Q: What surface does this nanobody cover on its target, a 2Fe-2S ferredoxin from Rhodospirillaceae?

The target sequence: MPKIIFYKEQGMRTEIEVQPGQTLLEVAREHDIDIEGTCEGNLACATCHLIIDKDWSSKIPQATEDERDMLDLVNGLTVNSRLGCQIKVTDDLNGLIVFVPVAC

The starting binder: EVQLVESGGGLVQTGGSLRLSCTASGSISDFVLMGWYRQVPGTQYELVAGIISYGGPVYEDSVKGRFTISRDNAKNTLYLQMNSLKPEDTGMYYCAGDLRENLKESWGQGTQVTVSS

Modelled complex:
Amino acid sequence: MPKIIFYKEQGMRTEIEVQPGQTLLEVAREHDIDIEGTCEGNLACATCHLIIDKDWSSKIPQATEDERDMLDLVNGLTVNSRLGCQIKVTDDLNGLIVFVPVAC
Amino acid sequence: EVQLVESGGGLVQTGGSLRLSCTASGSISDFVLMGWYRQVPGTQYELVAGIISYGGPVYEDSVKGRFTISRDNAKNTLYLQMNSLKPEDTGMYYCAGDLRENLKESWGQGTQVTVSS
């Protein structure tokens, strides 16, 4: 099973083995990682903001125009920012490093 | 393998200051997270202050406003400036970090900080 590594703001590292096909938002919610997501994976809000490690950003599919439009609403946007509801875990993402920004 | 060596610990009175240094044998930019940990009773280590690769420094709530983490990439050295020290800051402080390549943790040997009342 692919392993996803979450780094929280206080430097806490959590390693989670994930079934392929889940989104990063779903994974975070199942494991009580602090993402204030009220969206259901339909791009209705920007509360599932995550930051992808710079070495991993080129290895995941690029954000769609709709995702980029929603990201414009995010406080603390970076060049590696993504919405967790838009990234599905695959076997290719084993070892993916993700940073959890501070909730507003 | 990167080695980390701490220095700067010692005995200081309440309200005093210390500056901890951590020198790496390799590039400190190769770490996802690099920072200072202190030992919580038992086996758990707690991050006091760190630098995460995507952004600026992070701090434990109890040290915010008193401690400042910084780095000098040219010297491969991480610093912790500790001001307004309290007796509860007493402990063994370790420089540690996660290497980006394999996420292997690298730890120093620790430096003792003792704050007297």

A: It covers mostly strands, where target I5, Y7, I51, I97 and F99 offer a hydrophobic patch bordered by charged R13, D53 and D55. Structures and binding changes alike are computer predictions, not lab measurements. Numbering is sequential along each chain, with no antibody scheme. Each step edits the best design so far, the parent sequence, and only improvements carry forward.

Q: In CDR2, S53 grazes target D53 and F99, and V58 grazes target Q10. Is S53I+V58Q better, worse or equivalent?

A: A worse binder, as predicted. It has no reliable pose, so contacts cannot explain why.

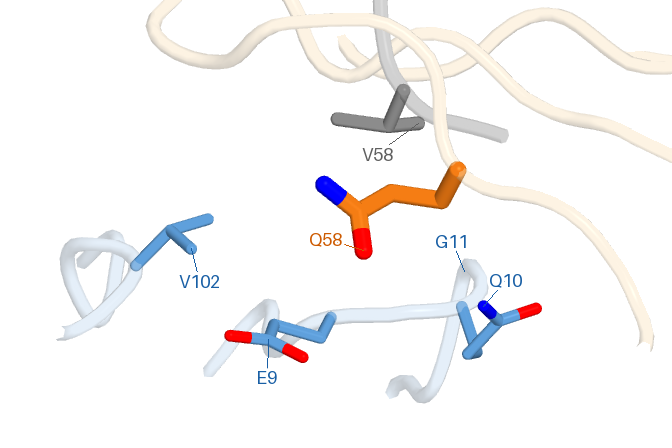
V58Q near target E9, Q10 and G11, with the old side chain gray, the new one orange and target residues blue. These views use one predicted model apiece and draw its polar contacts as dashes; the text counts only contacts that most of the models share.

Q: In CDR3, D98 hydrogen-bonds to target Y7 and forms a salt bridge with R13. Binder L103 lies against target I5 and I97, with a backbone hydrogen bond to R13. How does D98R+L103M fare?

A: Predicted binding is impaired, and the placement is uncertain. Arginine may repel target R13, though methionine could also contribute.

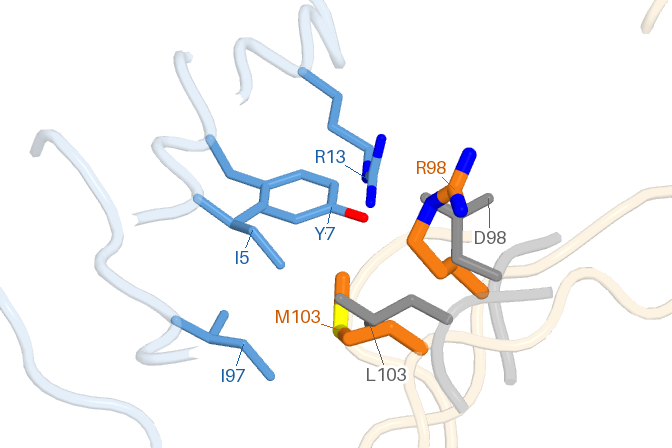
D98R+L103M with target I5, Y7, R13 and I97.

Q: I28 in CDR1 makes no lasting contact, while V58 skims target Q10. Does I28L+V58T change the hold?

A: Not really; the prediction is about the same, and the parent sequence stays. T58 meets target E9 and Q10 without evident benefit, and L28 remains unengaged.

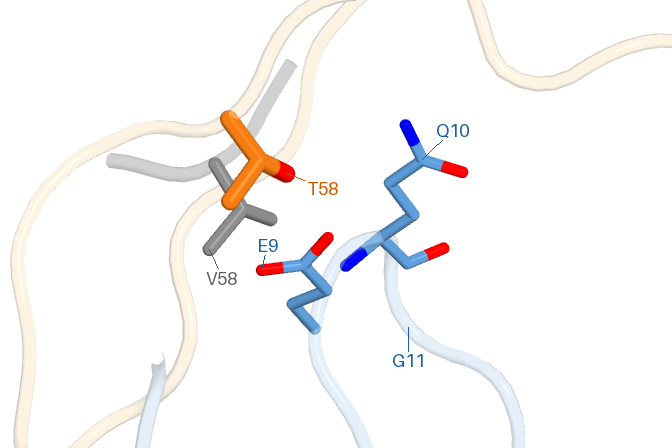
V58T beside target E9, Q10 and G11.

Q: L33 in CDR1 touches target Y7 and G11, and D98 links target Y7 and R13. How does L33T+D98W rate?

A: Worse in the prediction, with no dependable pose. Threonine offers less hydrophobic surface and tryptophan cannot form the salt bridge; either might matter.

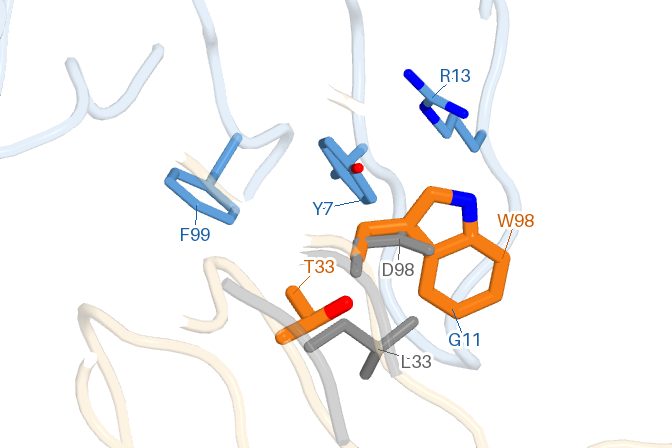
L33T+D98W with target Y7, G11 and R13.

Q: Y54 in CDR2 rests on target I51 and F99, and E105 in CDR3 brushes target R13. What comes of Y54F+E105T?

A: Improved predicted binding, making this the parent sequence. F54 keeps those contacts and adds target I52, D53, I97 and V98. T105 has no stable partner, and binder V32 loses target F99. The ring may settle closer without its hydroxyl, but neither edit is tested alone.

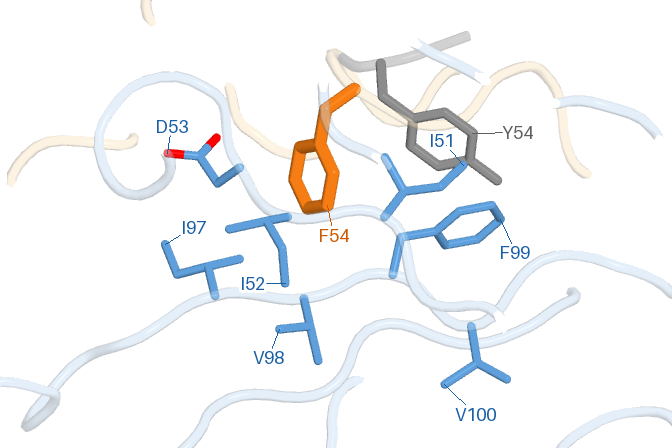
Y54F among target I51, I52, D53, I97, V98 and F99.

Q: V32 in CDR1 touches target Y7 and I97, and L103 meets target I5 and R13. Does V32A+L103V hold on differently?

A: Yes, it is predicted to lose much of its hold, and its position is unresolved. Shortening both side chains probably leaves the hydrophobic patch poorly covered.

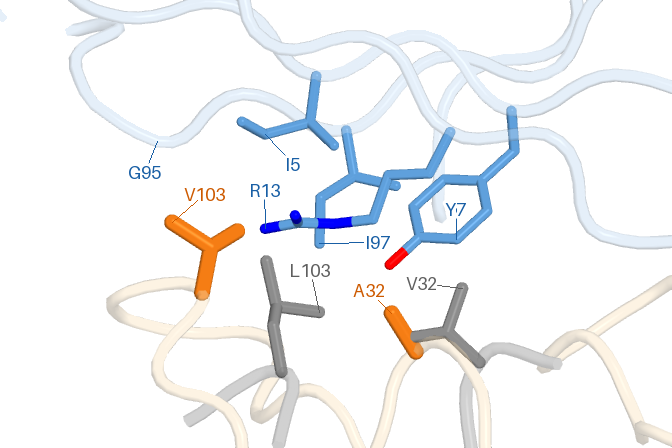
V32A+L103V with target I5, Y7, R13 and I97.

Q: R100 in CDR3 forms salt bridges with target D53 and D55, while V32 sits against target Y7 and I97. Is V32F+R100Y better or worse?

A: Far worse, by prediction, with no trustworthy pose. Tyrosine gives up the positive charge, and phenylalanine may crowd the space valine occupies.

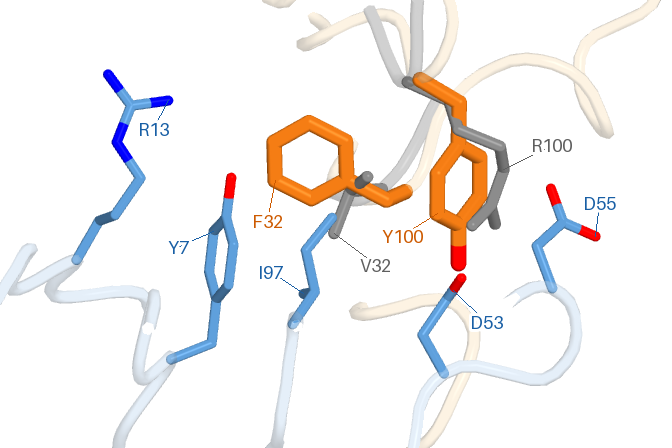
V32F+R100Y laid onto the earlier design's pose, with target Y7, D53, D55 and I97.

Q: Binder I52 in CDR2 contacts target F99, and R100 pairs with target D53 and D55. How would you characterise I52A+R100K?

A: Predicted binding is greatly impaired, and no clear arrangement emerges. Lysine keeps the charge, so the cause may be its shorter reach, alanine's smaller surface, or both.

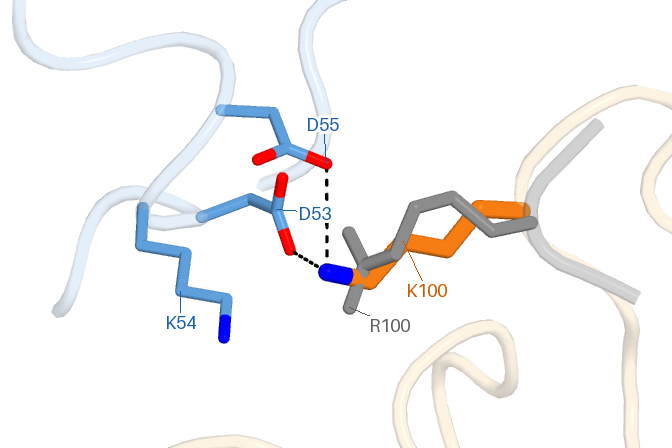
R100K near target D53, K54 and D55.

Q: I52F+D98F replaces the binder's isoleucine on target F99 and its aspartate at target Y7 and R13. Does the hold change?

A: Yes, the modelled hold is far weaker, with no settled pose. Losing the aspartate's polar bonds is a plausible cause, as is the bulk of two rings.

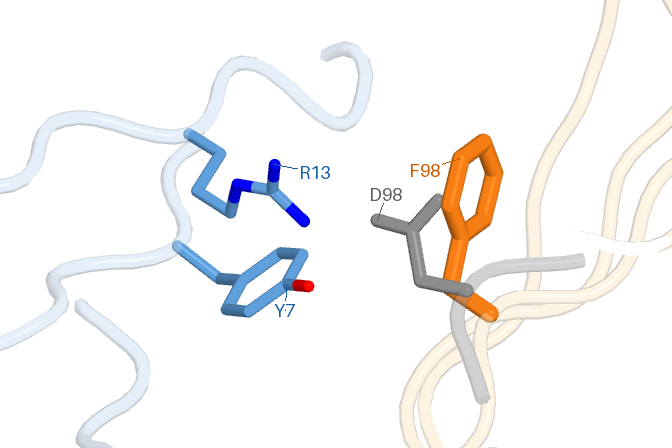
D98F laid onto the earlier design's pose, with target Y7 and R13.

Q: F54 lies across target I51 to D53 and I97 to F99, while its neighbour G55 only skims target I51 and F99. What is the verdict on F54Y+G55L?

A: A better predicted binder, and the new parent sequence. L55 reaches target K8, F99, V100 and P101, while Y54 touches target I51, D53 and F99 and hydrogen-bonds to the K54 backbone. Binder V32 and S53 gain contact with target F99, although R100 loses its bridge to target D55. Leucine probably covers surface that glycine leaves bare, and the restored hydroxyl may help.

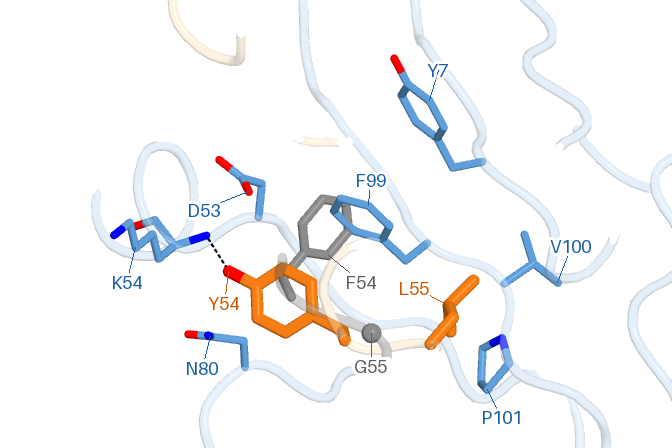
F54Y+G55L with target D53, K54, F99, V100 and P101.

Q: V58 now rests against target E9 and Q10, and R100 pairs with target D53, close to positive K54. What does V58E+R100T do?

A: It severely impairs predicted binding and leaves the pose in doubt. Glutamate may repel target E9, while threonine cannot keep the salt bridge.

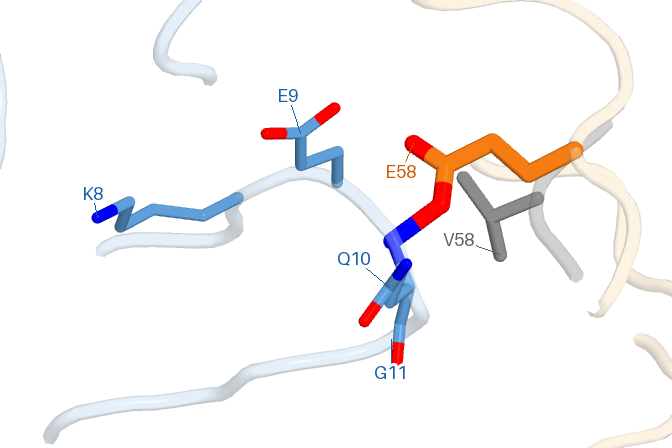
V58E beside target K8, E9, Q10 and G11.

Q: Y54 bonds to the target's K54 backbone, and L55 covers target K8 and F99 to P101. Does swapping in Y54H+L55G alter the hold?

A: Yes, it is expected to hold far less well. H54 touches target I51 and F99 but lacks the hydrogen bond, G55 makes no lasting contact, and binder L33 and I52 lose target Y7. Reduced hydrophobic coverage is a likely cause.

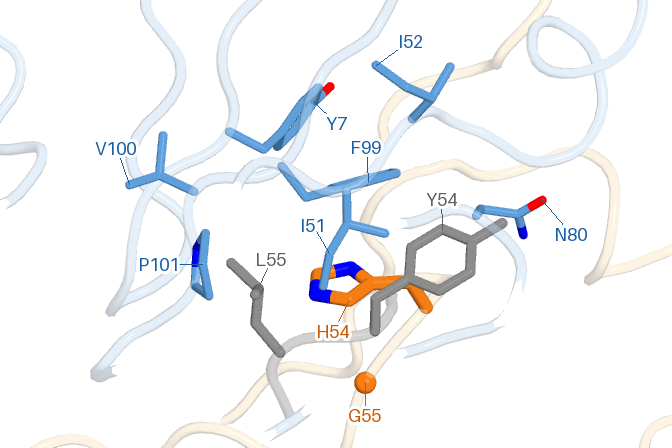
Y54H+L55G with target Y7, I51, F99, V100 and P101.

Q: S53 and L55 both touch target F99, with the leucine also reaching K8, V100 and P101. How does S53I+L55A compare?

A: A far worse binder in the prediction, and not reliably placed. Alanine lacks leucine's reach, and isoleucine, now in two losing pairs, may be too bulky at 53.

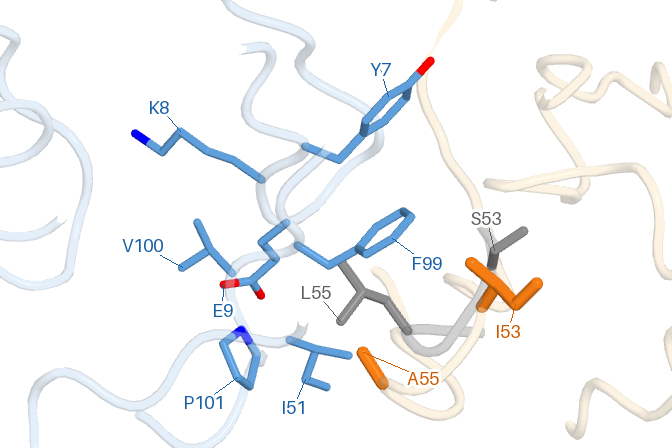
S53I+L55A with target K8, F99, V100 and P101.

Q: With S53 on target F99 and V58 against target E9 and Q10, what is the outcome of S53A+V58T?

A: Predicted binding improves, and this becomes the parent sequence. A53 stays on target F99, T58 hydrogen-bonds to the target's Q10 backbone, and Y54 gains a hydrogen bond to target D53. V58T brings no gain alongside I28L, so the benefit may come from alanine or depend on the altered CDR2.

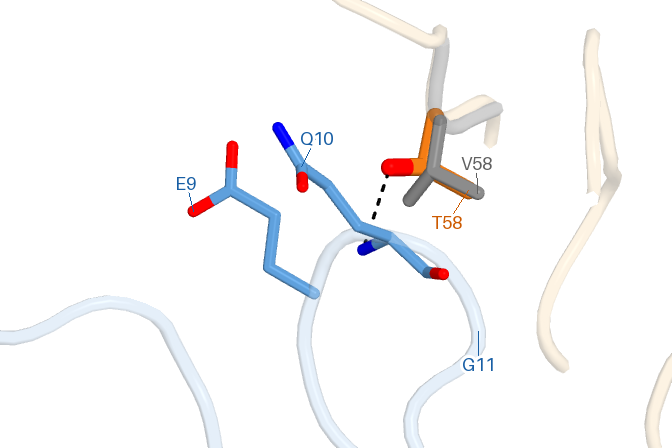
V58T with target E9, Q10 and G11.

Q: T58 bonds to target Q10, and D98 to target Y7 and R13. Does T58L+D98N hold any differently?

A: Yes, the computed hold drops sharply, without a credible pose. Leucine lacks the hydroxyl and asparagine the charge, so either lost interaction could be responsible.

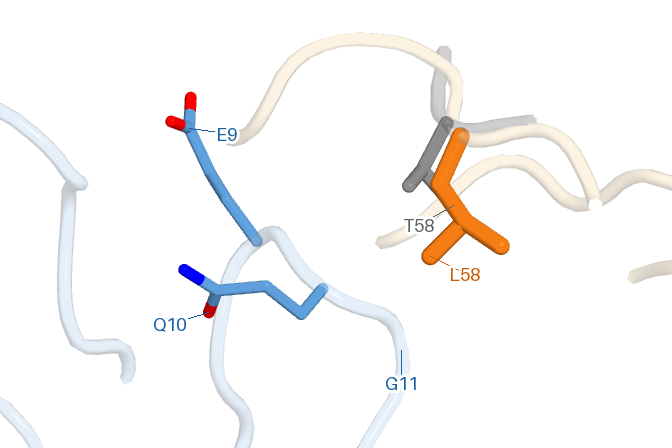
T58L near target E9, Q10 and G11.

Q: Y54 engages target I51, D53, K54 and F99, and L55 spans target K8 and F99 to P101. Is Y54D+L55F better, worse or equivalent?

A: Far worse, as modelled. D54 merely brushes target K54, and F55 lies on target I51 and F99, giving up leucine's other contacts. An acid probably suits this hydrophobic spot beside target D53 poorly.

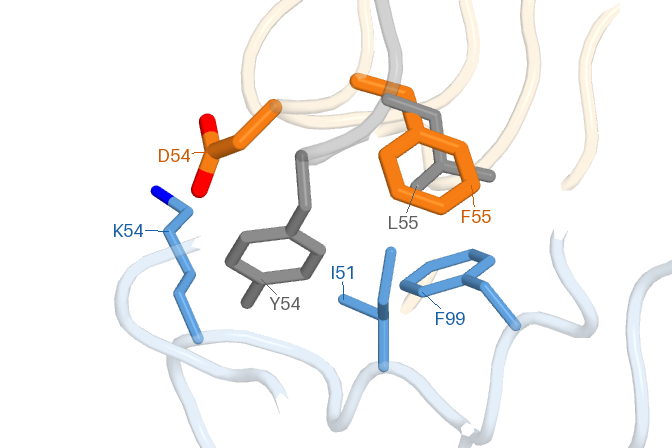
Y54D+L55F with target I51, K54 and F99, the old binder laid onto the new pose.

Q: R100 pairs with target D53, and L103 covers target I5 and I97 while bonding to R13. How does R100P+L103G turn out?

A: Predicted binding is greatly impaired. P100 only grazes target D53, D55 and I97, G103 keeps just the backbone bond, and D98 loses its salt bridge to target R13. Backbone bonding apparently cannot make up for the missing side-chain contacts.

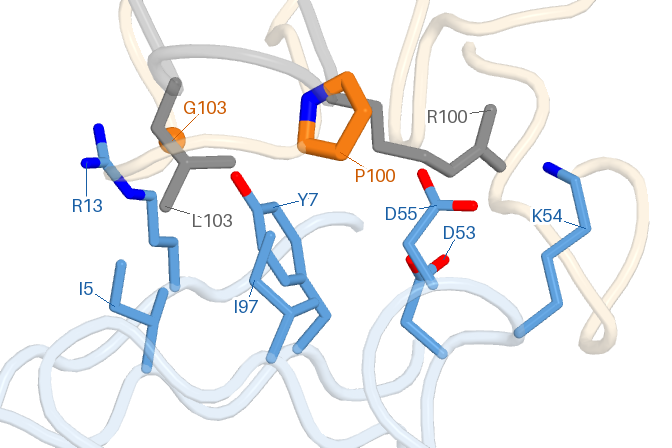
R100P+L103G with target I5, R13, D53, D55 and I97.

Q: Y54 hydrogen-bonds to target D53 and K54, and D98 engages target Y7 and R13. Does Y54F+D98N change the hold?

A: Yes, it loses much of its predicted hold, and its placement is unclear. F54 appears in an earlier improvement, so suspicion falls on D98N, though the tyrosine's hydroxyl may matter more in this parent sequence.

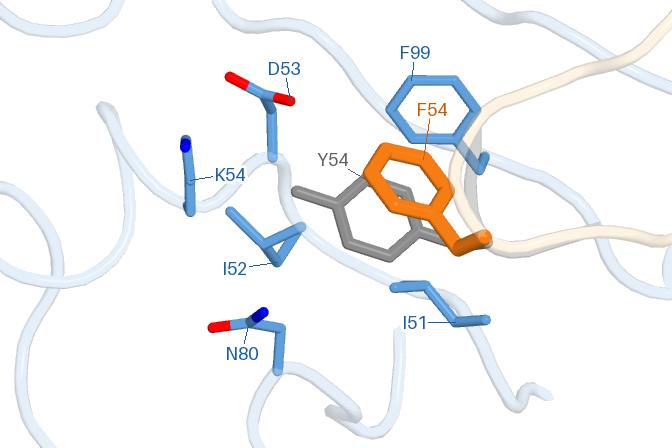
Y54F laid onto the earlier design's pose, with target I51, D53, K54 and F99.

Q: Which design comes out best overall?

A: The one carrying S53A+G55L+V58T+E105T. It is predicted to bind far better than the start, with moderate confidence in its interface.

Its sequence: EVQLVESGGGLVQTGGSLRLSCTASGSISDFVLMGWYRQVPGTQYELVAGIIAYLGPTYEDSVKGRFTISRDNAKNTLYLQMNSLKPEDTGMYYCAGDLRENLKTSWGQGTQVTVSS

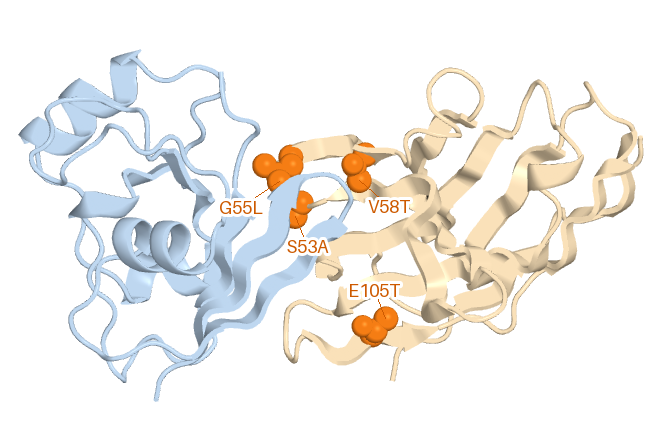
The whole final complex, target pale blue and binder pale orange, with side chains that differ from the start as orange spheres.

Q: What does this target want from a binder?

A: The predictions favor hydrophobic cover around target F99, supplied by binder I52, a small residue at 53, tyrosine or phenylalanine at 54 and leucine at 55. Binder V32, L33 and L103 extend that cover over target Y7, I5 and I97. Around it, they favor binder D98 for target Y7 and R13, R100 for target D53, and T58 for the target's Q10 backbone.

Because the edits come in pairs, individual roles remain inferences. Still, the predictions argue against replacing D98 or R100, even conservatively, shrinking the hydrophobic side chains, adding bulk at 32, 52 or 53, and placing acids at 54 or 58.